The target is a gamma-glutamylcyclotransferase family protein from Synechococcales.

Target sequence: MATSFEQIFVYGSLKSGRSAHHLLAGAQRQSDGWLDGVRMGRFEGYPMLWSGDQAIDGEVYRVDPALMAQLDAYEGVPNDYIRLQRQLRDGRQVWVYMHPSAGL

Starting binder sequence: MSEVKLFSIDKPRNVYILPVKLKGYKFTFFYRPRTGFFYVVYNGPSKSAGIIARINAKTLEAEFTNDEEQYKFLRKHHKEIVKYLLEEIKKQ

Predicted complex (target, then binder):
């Protein structure tokens, strides 16, 4: 048995001080990071990332499979968001919730 | 039996977060009124799991990932449970 931890990059409601941050209670916060190759916009009034040529900063958290599942459900994966693996500017591999079009 | 604990609303995202305990098994229901789906996560006891069910709030039809014992009560009664949760949501 192995508990596999992943890293998730958050840029909206899951960020510290934002409305859904409580869903990350107990997760170990990592160093903040920069994500390139995106475009920040709005979808029905809330932040959304598409593929693009911009960069954004965000927070990174270690998550176990159980927490990852909760976040997927919160984000409505795969109907509302999809979760993609991306590389931060500093080389770290992270999961990011993006608009479904980003997965082509 | 079961209880619905204090739930929260993520107002920017319009997502209801509903912790539900059924026969000692803990679940979190995530309800998105815009799309009309409940996404259900199992939280324990014993090993937690990912999304174990997705339930259409309009048709009450549910898709379960498997037949695990801890989901038996939910699988049998999901329509009544969802109707109850929708009524609780209306009280807000």
């Amino acid at each position: 048995m192995a508990t596999s931890f992943e890293q998730i990059f958050v840029y909206g409601s899951l960020k510290s001080g934002r409305s859904a941050h409580h869903l990350l209670a107990g997760a170990q916060r990592q160093s903040d990071g920069w994500l390139d190759g995106v475009r920040m916009g709005r979808f029905e009034g809330y932040p959304m990332l598409w593929s693009g040529d911009q960069a954004i900063d965000g927070e990174v958290y270690r998550v176990d499979p159980a927490l990852m599942a909760q976040l997927d459900a919160y984000e409505g994966v795969p109907n509302d968001y999809i979760r993609l693996q991306r590389q931060l500017r500093d080389g770290r591999q992270v999961w990011v919730y993006m608009h479904p079009s980003a997965g082509l | 039996m079961s209880e619905v604990k204090l739930f929260s609303i993520d107002k920017p995202r319009n997502v209801y977060i509903l912790p539900v305990k059924l026969k000692g098994y803990k679940f979190t229901f995530f309800y998105r009124p815009r799309t009309g789906f409940f996404y259900v996560v199992y939280n324990g006891p014993s090993k937690s799991a990912g999304i174990i069910a997705r339930i259409n709030a309009k048709t009450l039809e549910a898709e379960f990932t498997n037949d695990e014992e801890q989901y038996k009560f939910l699988r049998k009664h999901h329509k009544e449970i969802v109707k109850y949760l929708l009524e609780e949501i209306k009280k807000q």

All structures and binding outcomes described here are computational predictions, not measurements.

The first variant, D10S in the binder's second strand, leaves predicted affinity essentially unchanged. Neither it nor the starting binder settles into a reliable position on the target, so there are no contacts to compare. The starting sequence remains the working design.

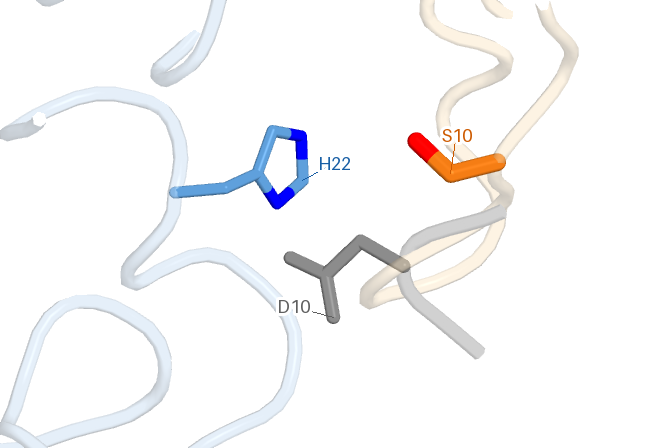
D10S near target His22, with the old binder laid onto the new pose, the old side chain in gray, the new one in orange and target residues in blue. Here and below, any dashes link polar atoms that lie close in one sampled model; the description keeps to bonds found in a majority of the models.

R54D, in the sixth strand, is predicted to weaken binding. It turns a long, positive side chain into a short, negative one, but with the binder's placement still uncertain, the loss cannot be traced to a contact.

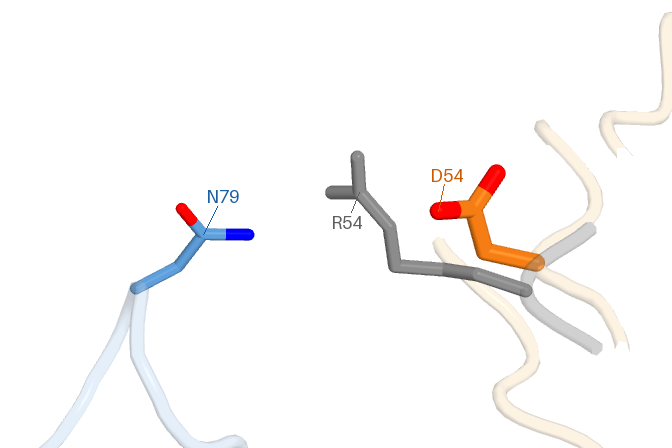
R54D, shown with target Asn79.

With R32L in the fourth strand, predicted affinity decreases. Leucine has neither arginine's charge nor its hydrogen-bond donors. Either could matter, though there is no dependable pose in which to check.

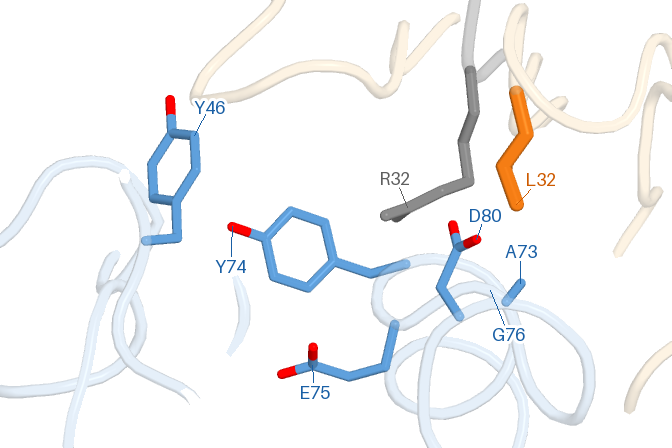
R32L among target Tyr46, Tyr74, Glu75, Gly76 and Asp80.

I17Q and F30L, in the third and fourth strands, together lower predicted affinity. Both reduce the hydrophobic surface available for packing, but the binding mode is unresolved and their effects cannot be separated.

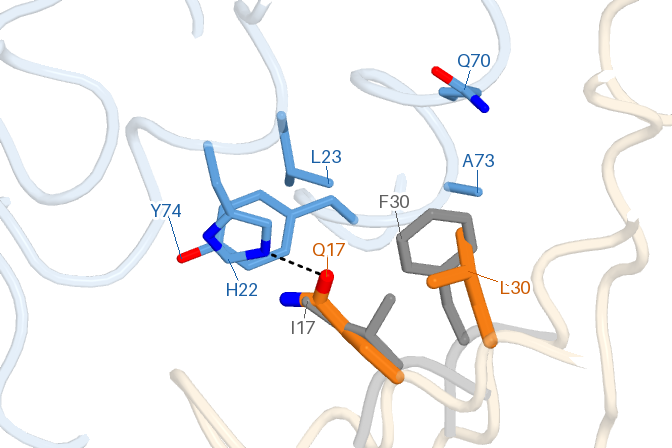
I17Q and F30L with target His22, Leu23, Gln70, Ala73 and Tyr74.

The loop mutations R13I and R34W are predicted to weaken binding. They trade two positive charges for hydrophobic groups, and no convincing pose emerges to explain the result. The working design is still the starting sequence.

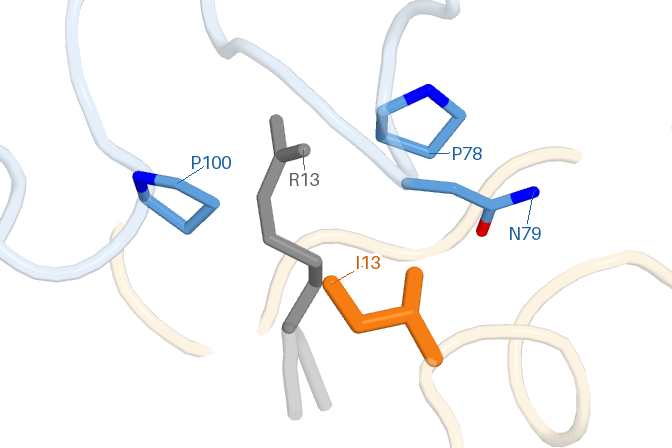
R13I near target Pro78, Asn79 and Pro100, with the old binder laid onto the new pose.

When D10E is paired with Y39A in the fifth strand, predicted affinity increases. The binder now has a well-defined pose, in which Glu10 hydrogen-bonds to target His22 and Ala39 packs against target Ala73. Glutamate reaches one carbon farther than aspartate, and removing the tyrosine ring may let the strand lie closer to the target's helix. Either could be responsible, and both enter the working design.

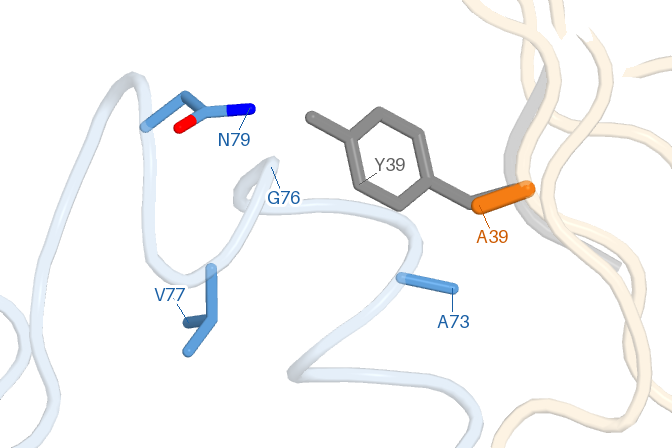
Y39A beside target Ala73, Gly76, Val77 and Asn79.

P12F, in the second strand, decreases predicted affinity. Binder Pro12 packs against target Ser19, Ala20 and Tyr74, while its backbone hydrogen-bonds to target Ser19 and Tyr46. With phenylalanine the pose becomes uncertain again, which suggests that the ring is too large for this space. Proline stays.

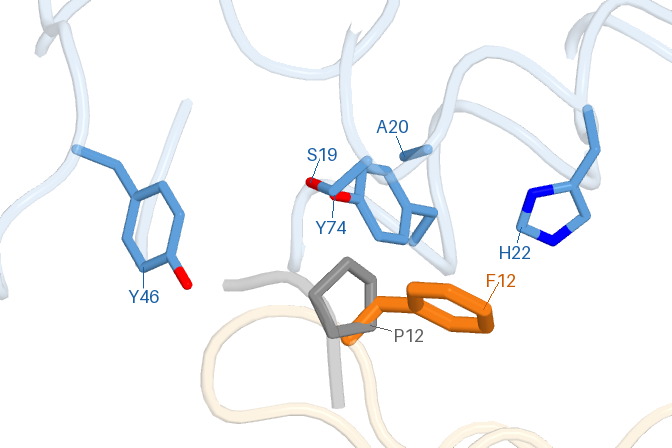
P12F with target Ser19, Ala20, His22, Tyr46 and Tyr74.

The loop mutation R34A is predicted to weaken binding sharply. Binder Arg34 rests against target Phe43 and forms salt bridges with target Glu44 and Asp80. Alanine offers neither the reach nor the charge, and the binder loses its defined placement. This arginine appears to be an anchor, and it is retained.

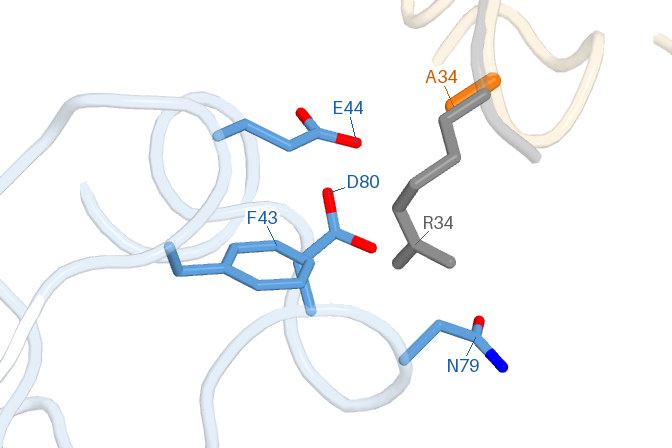
R34A facing target Phe43, Glu44, Asn79 and Asp80.

Predicted affinity decreases with P12K and the loop mutation G50A. Lys12 touches target Ser19 and hydrogen-bonds to its backbone, but gives up proline's contacts with target Ala20, Tyr46 and Tyr74. Residue 50 only grazes target Ala69 before and after, while binder Ala49 gains packing on target Ala66. The lost contacts at position 12 are a plausible cause, though G50A may contribute. Neither mutation is kept.

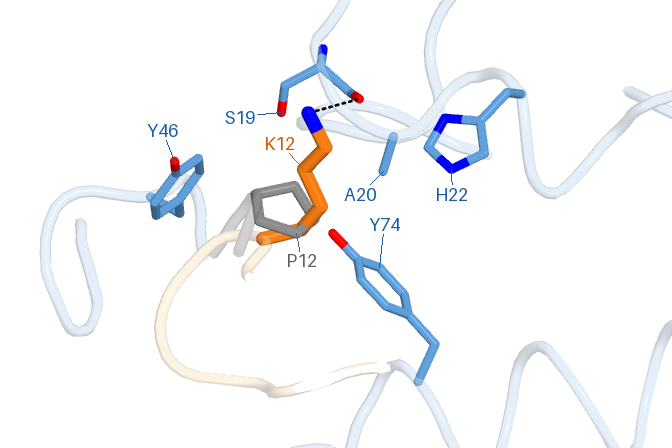
P12K with target Ser19, Ala20, His22, Tyr46 and Tyr74.

F37L, in the fifth strand, is predicted to strengthen binding. Phe37 has no lasting target contact and Leu37 merely brushes target Asn79, so the benefit is probably indirect. Binder Val41 gains packing on target Ala69 and binder Ile51 on target Asp72, while binder Arg13 loses it on target Tyr74. The smaller side chain may let the binder reseat against this helix. Leu37 joins the working design.

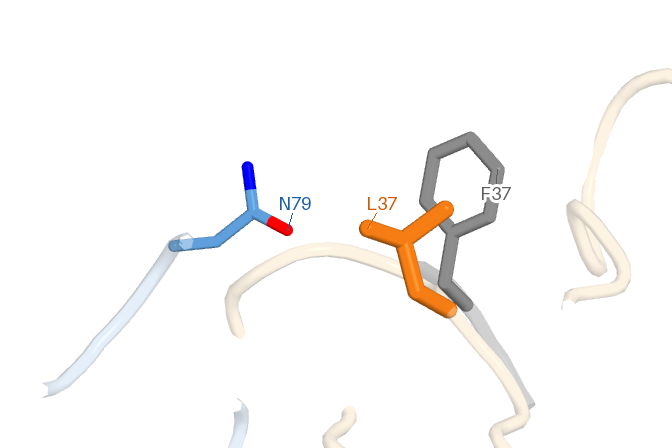
F37L next to target Asn79.

With P12V, predicted affinity increases. Valine keeps proline's packing on target Ala20 and Tyr74 but no longer contacts target Ser19. Elsewhere, binder Glu10 gains packing on target His22, and binder Arg32 trades its contacts with target Glu75 for a salt bridge to target Glu44. Binder Ile17 moves off target Tyr74. Valine is compact, hydrophobic and well suited to a strand, which may explain why it fits where phenylalanine does not. It is carried forward.

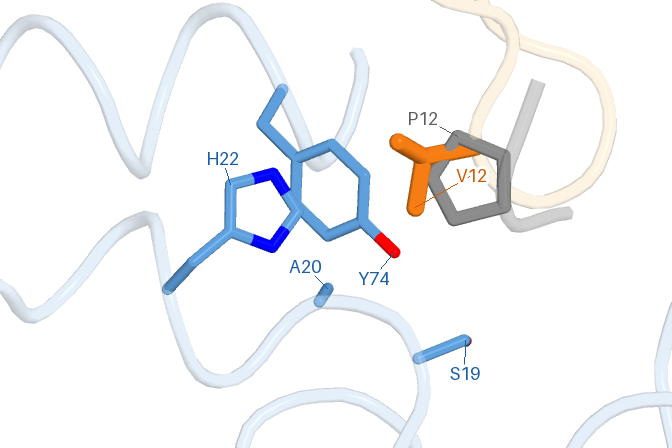
P12V with target Ser19, Ala20, His22 and Tyr74.

E10V combined with V41I in the fifth strand is predicted to weaken binding. Val10 loses both the hydrogen bond and the packing that glutamate makes with target His22. Ile41 extends valine's contact with target Ala69 to Gln70 and Ala73, while binder Ala49 leaves target Pro65. Losing the histidine contact may be the cost, but the larger isoleucine could also be holding the surfaces apart. Both mutations are dropped.

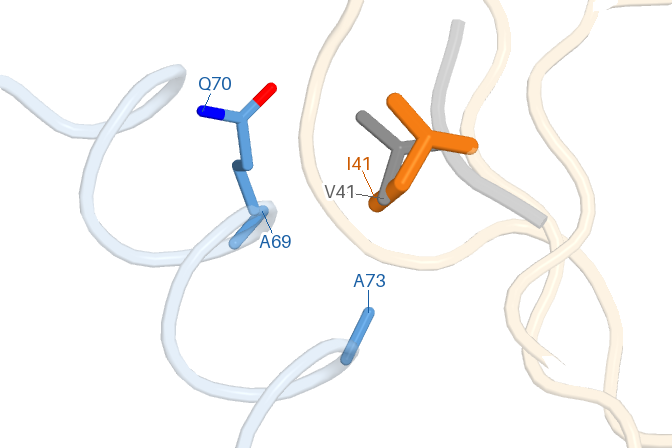
V41I against target Ala69, Gln70 and Ala73.

R13K makes no appreciable difference to predicted affinity. Binder Arg13 packs on target Ser13, Tyr46, Tyr74 and Tyr81, hydrogen-bonds to that last tyrosine and forms a salt bridge with target Glu75. Lysine keeps only the packing on target Ser13 and Tyr46, while binder Asn14 gains a hydrogen bond to target Glu44. That bond may compensate, or arginine's extra contacts may be worth less than they appear. The working design keeps arginine.

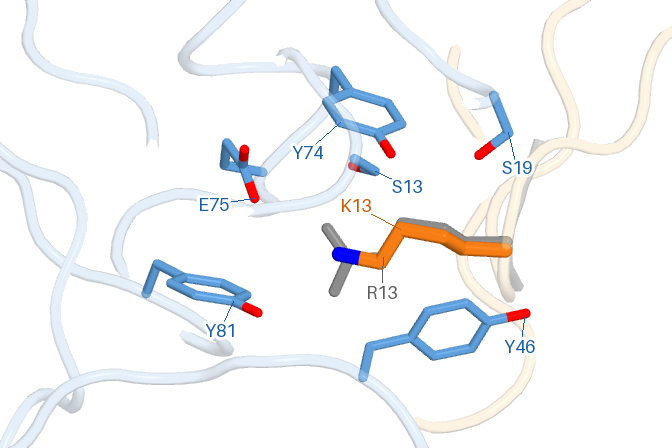
R13K among target Ser13, Tyr46, Tyr74, Glu75 and Tyr81.

V12Y with the loop mutation N43R brings a large decrease in predicted affinity. Tyr12 still touches target Tyr74 but shifts from target Ala20 to Ser19 and His22, and binder Glu10 stops packing on that histidine. Binder Arg43 hydrogen-bonds to target Gln70, which the asparagine hardly reaches, and binder Arg32 loses its bridge to target Glu44. Crowding by the ring would agree with P12F, although N43R is never tested alone. The pair is set aside.

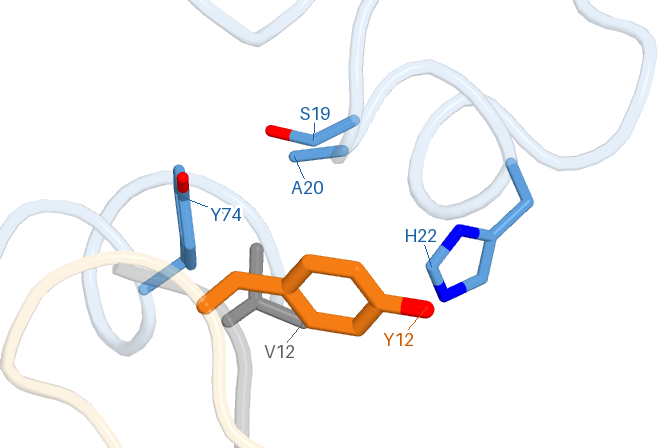
V12Y with target Ser19, Ala20, His22 and Tyr74.

R34L is predicted to weaken binding. Leucine packs on target Glu44 but loses arginine's contact with target Phe43 and its salt bridges to Glu44 and Asp80. Binder Arg32 also loses its bridge to target Glu44, and binder Glu10 its packing on target His22. Taken with R34A, this suggests that the acidic patch needs a long, positive side chain and that hydrophobic bulk is no substitute. Arg34 stays.

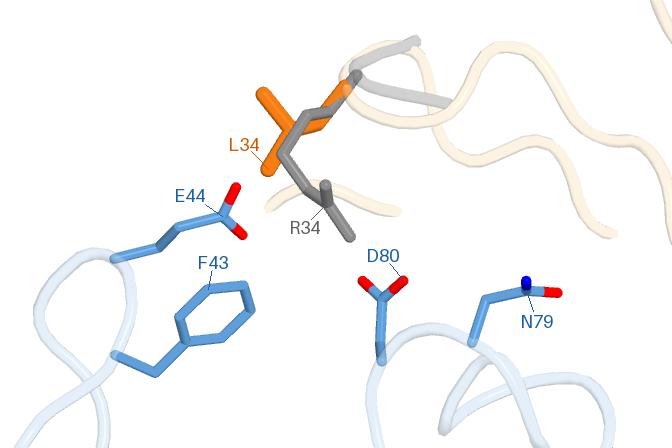
R34L facing target Phe43, Glu44, Asn79 and Asp80.

Predicted affinity holds steady with K26R and E61K, in the fourth and seventh strands. Neither position makes a persistent target contact before or after, which probably explains why even a charge reversal is tolerated. The working design is unchanged.

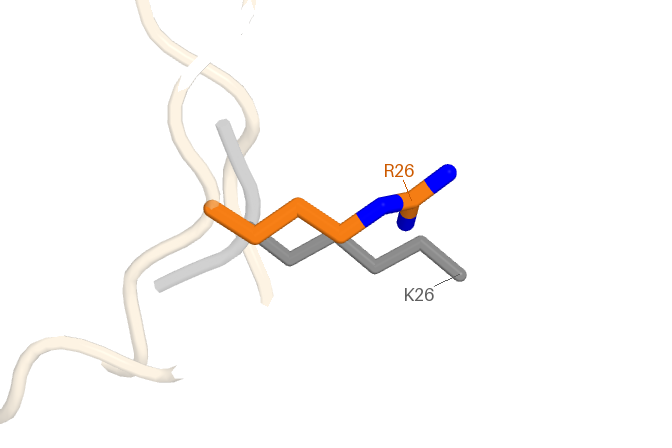
K26R, with no target residue close enough to be drawn.

The loop mutation S46G is predicted to leave binding about the same. Neither serine nor glycine holds a target contact here. Binder Ser48 picks up target Ala66 as binder Ala49 lets go of target Pro65, and the bridge from binder Arg32 to target Glu44 disappears, so those lost contacts seem dispensable or replaceable. Serine is kept.

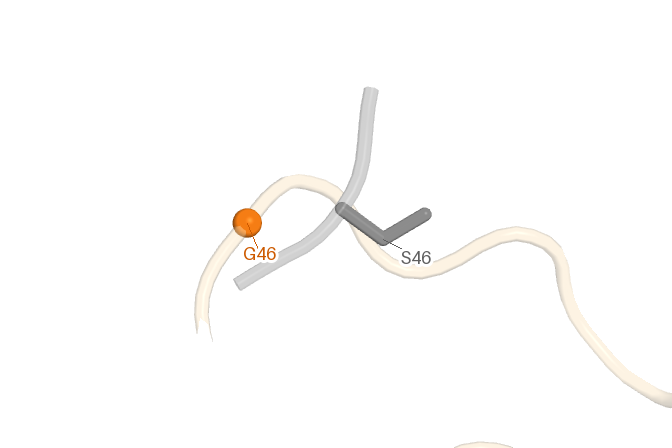
S46G, with no target residue near enough to be shown.

L6I in the first strand, together with K26R, has no clear effect on predicted affinity. Both are conservative swaps at positions that do not steadily touch the target, and neither is adopted.

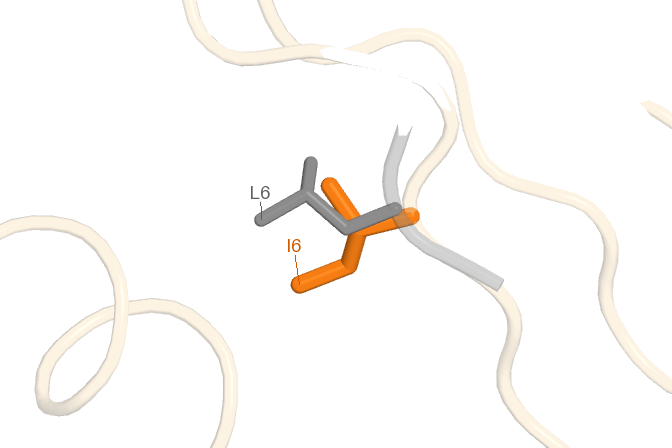
L6I, with no target residue within drawing range.

With I17W and the loop mutation A49W, predicted affinity decreases steeply. Trp17 extends isoleucine's contact with target Leu23 to Ala20, His22 and Tyr74, and Trp49 adds target Ala66 to alanine's contact with Pro65. However, binder Glu10, Val12 and Phe30 lose packing on target His22, Tyr74 and Gln70, respectively. One or both tryptophans may be displacing neighbors that fit better, so a wider footprint need not help. Neither is kept.

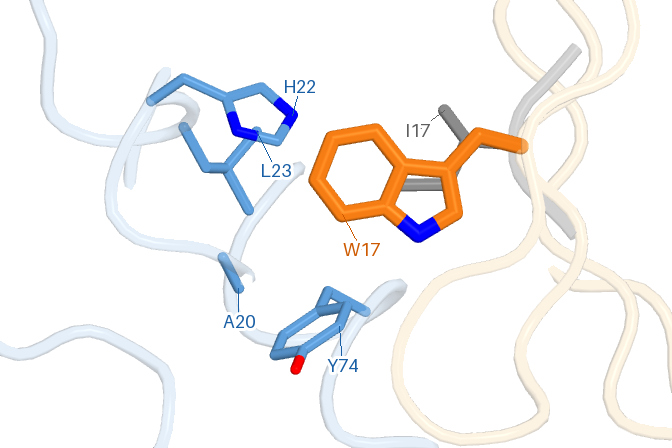
I17W with target Ala20, His22, Leu23 and Tyr74.

The best design overall carries D10E, P12V, F37L and Y39A. It has a confidently modelled interface and is predicted to bind far more strongly than the starting binder.

Final binder sequence: MSEVKLFSIEKVRNVYILPVKLKGYKFTFFYRPRTGLFAVVYNGPSKSAGIIARINAKTLEAEFTNDEEQYKFLRKHHKEIVKYLLEEIKKQ

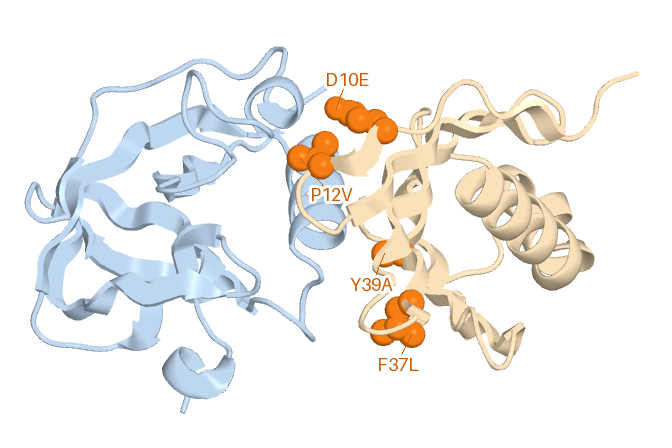
The final complex, with the target in pale blue, the binder in pale orange and the side chains that differ from the start as orange spheres.

For this target, the predictions favor positive charge facing Glu44 and Asp80. Binder Arg34 is the best-supported requirement, since both alanine and leucine reduce predicted affinity. Binder Arg32 bridges the same acidic pair and binder Arg54 hydrogen-bonds to the backbone of target Val77. Both look worth keeping, though they were tested only before the binder had a defined pose. Binder position 13, beside target Glu75 and several tyrosines, accepts arginine or lysine.

The predictions also favor close packing along the target helix from Pro65 to Tyr74. Binder Val15, Phe30, Ala39, Val41, Ala49 and Ile51 cover it, with leucine preferred to phenylalanine at position 37 nearby. Binder position 12 does best with a compact hydrophobic residue, valine, against target Ala20 and Tyr74. Binder Glu10 supplies a polar partner for target His22 and binder Ile17 covers target Leu23, although the evidence for these two, as for Ala39, comes only from paired mutations.

The changes to avoid are neutralizing Arg34, placing an aromatic ring at position 12, and putting tryptophans at positions 17 and 49 together. The substitutions tried at binder positions 6, 26, 46 and 61, which make no steady target contact, offer no predicted gain.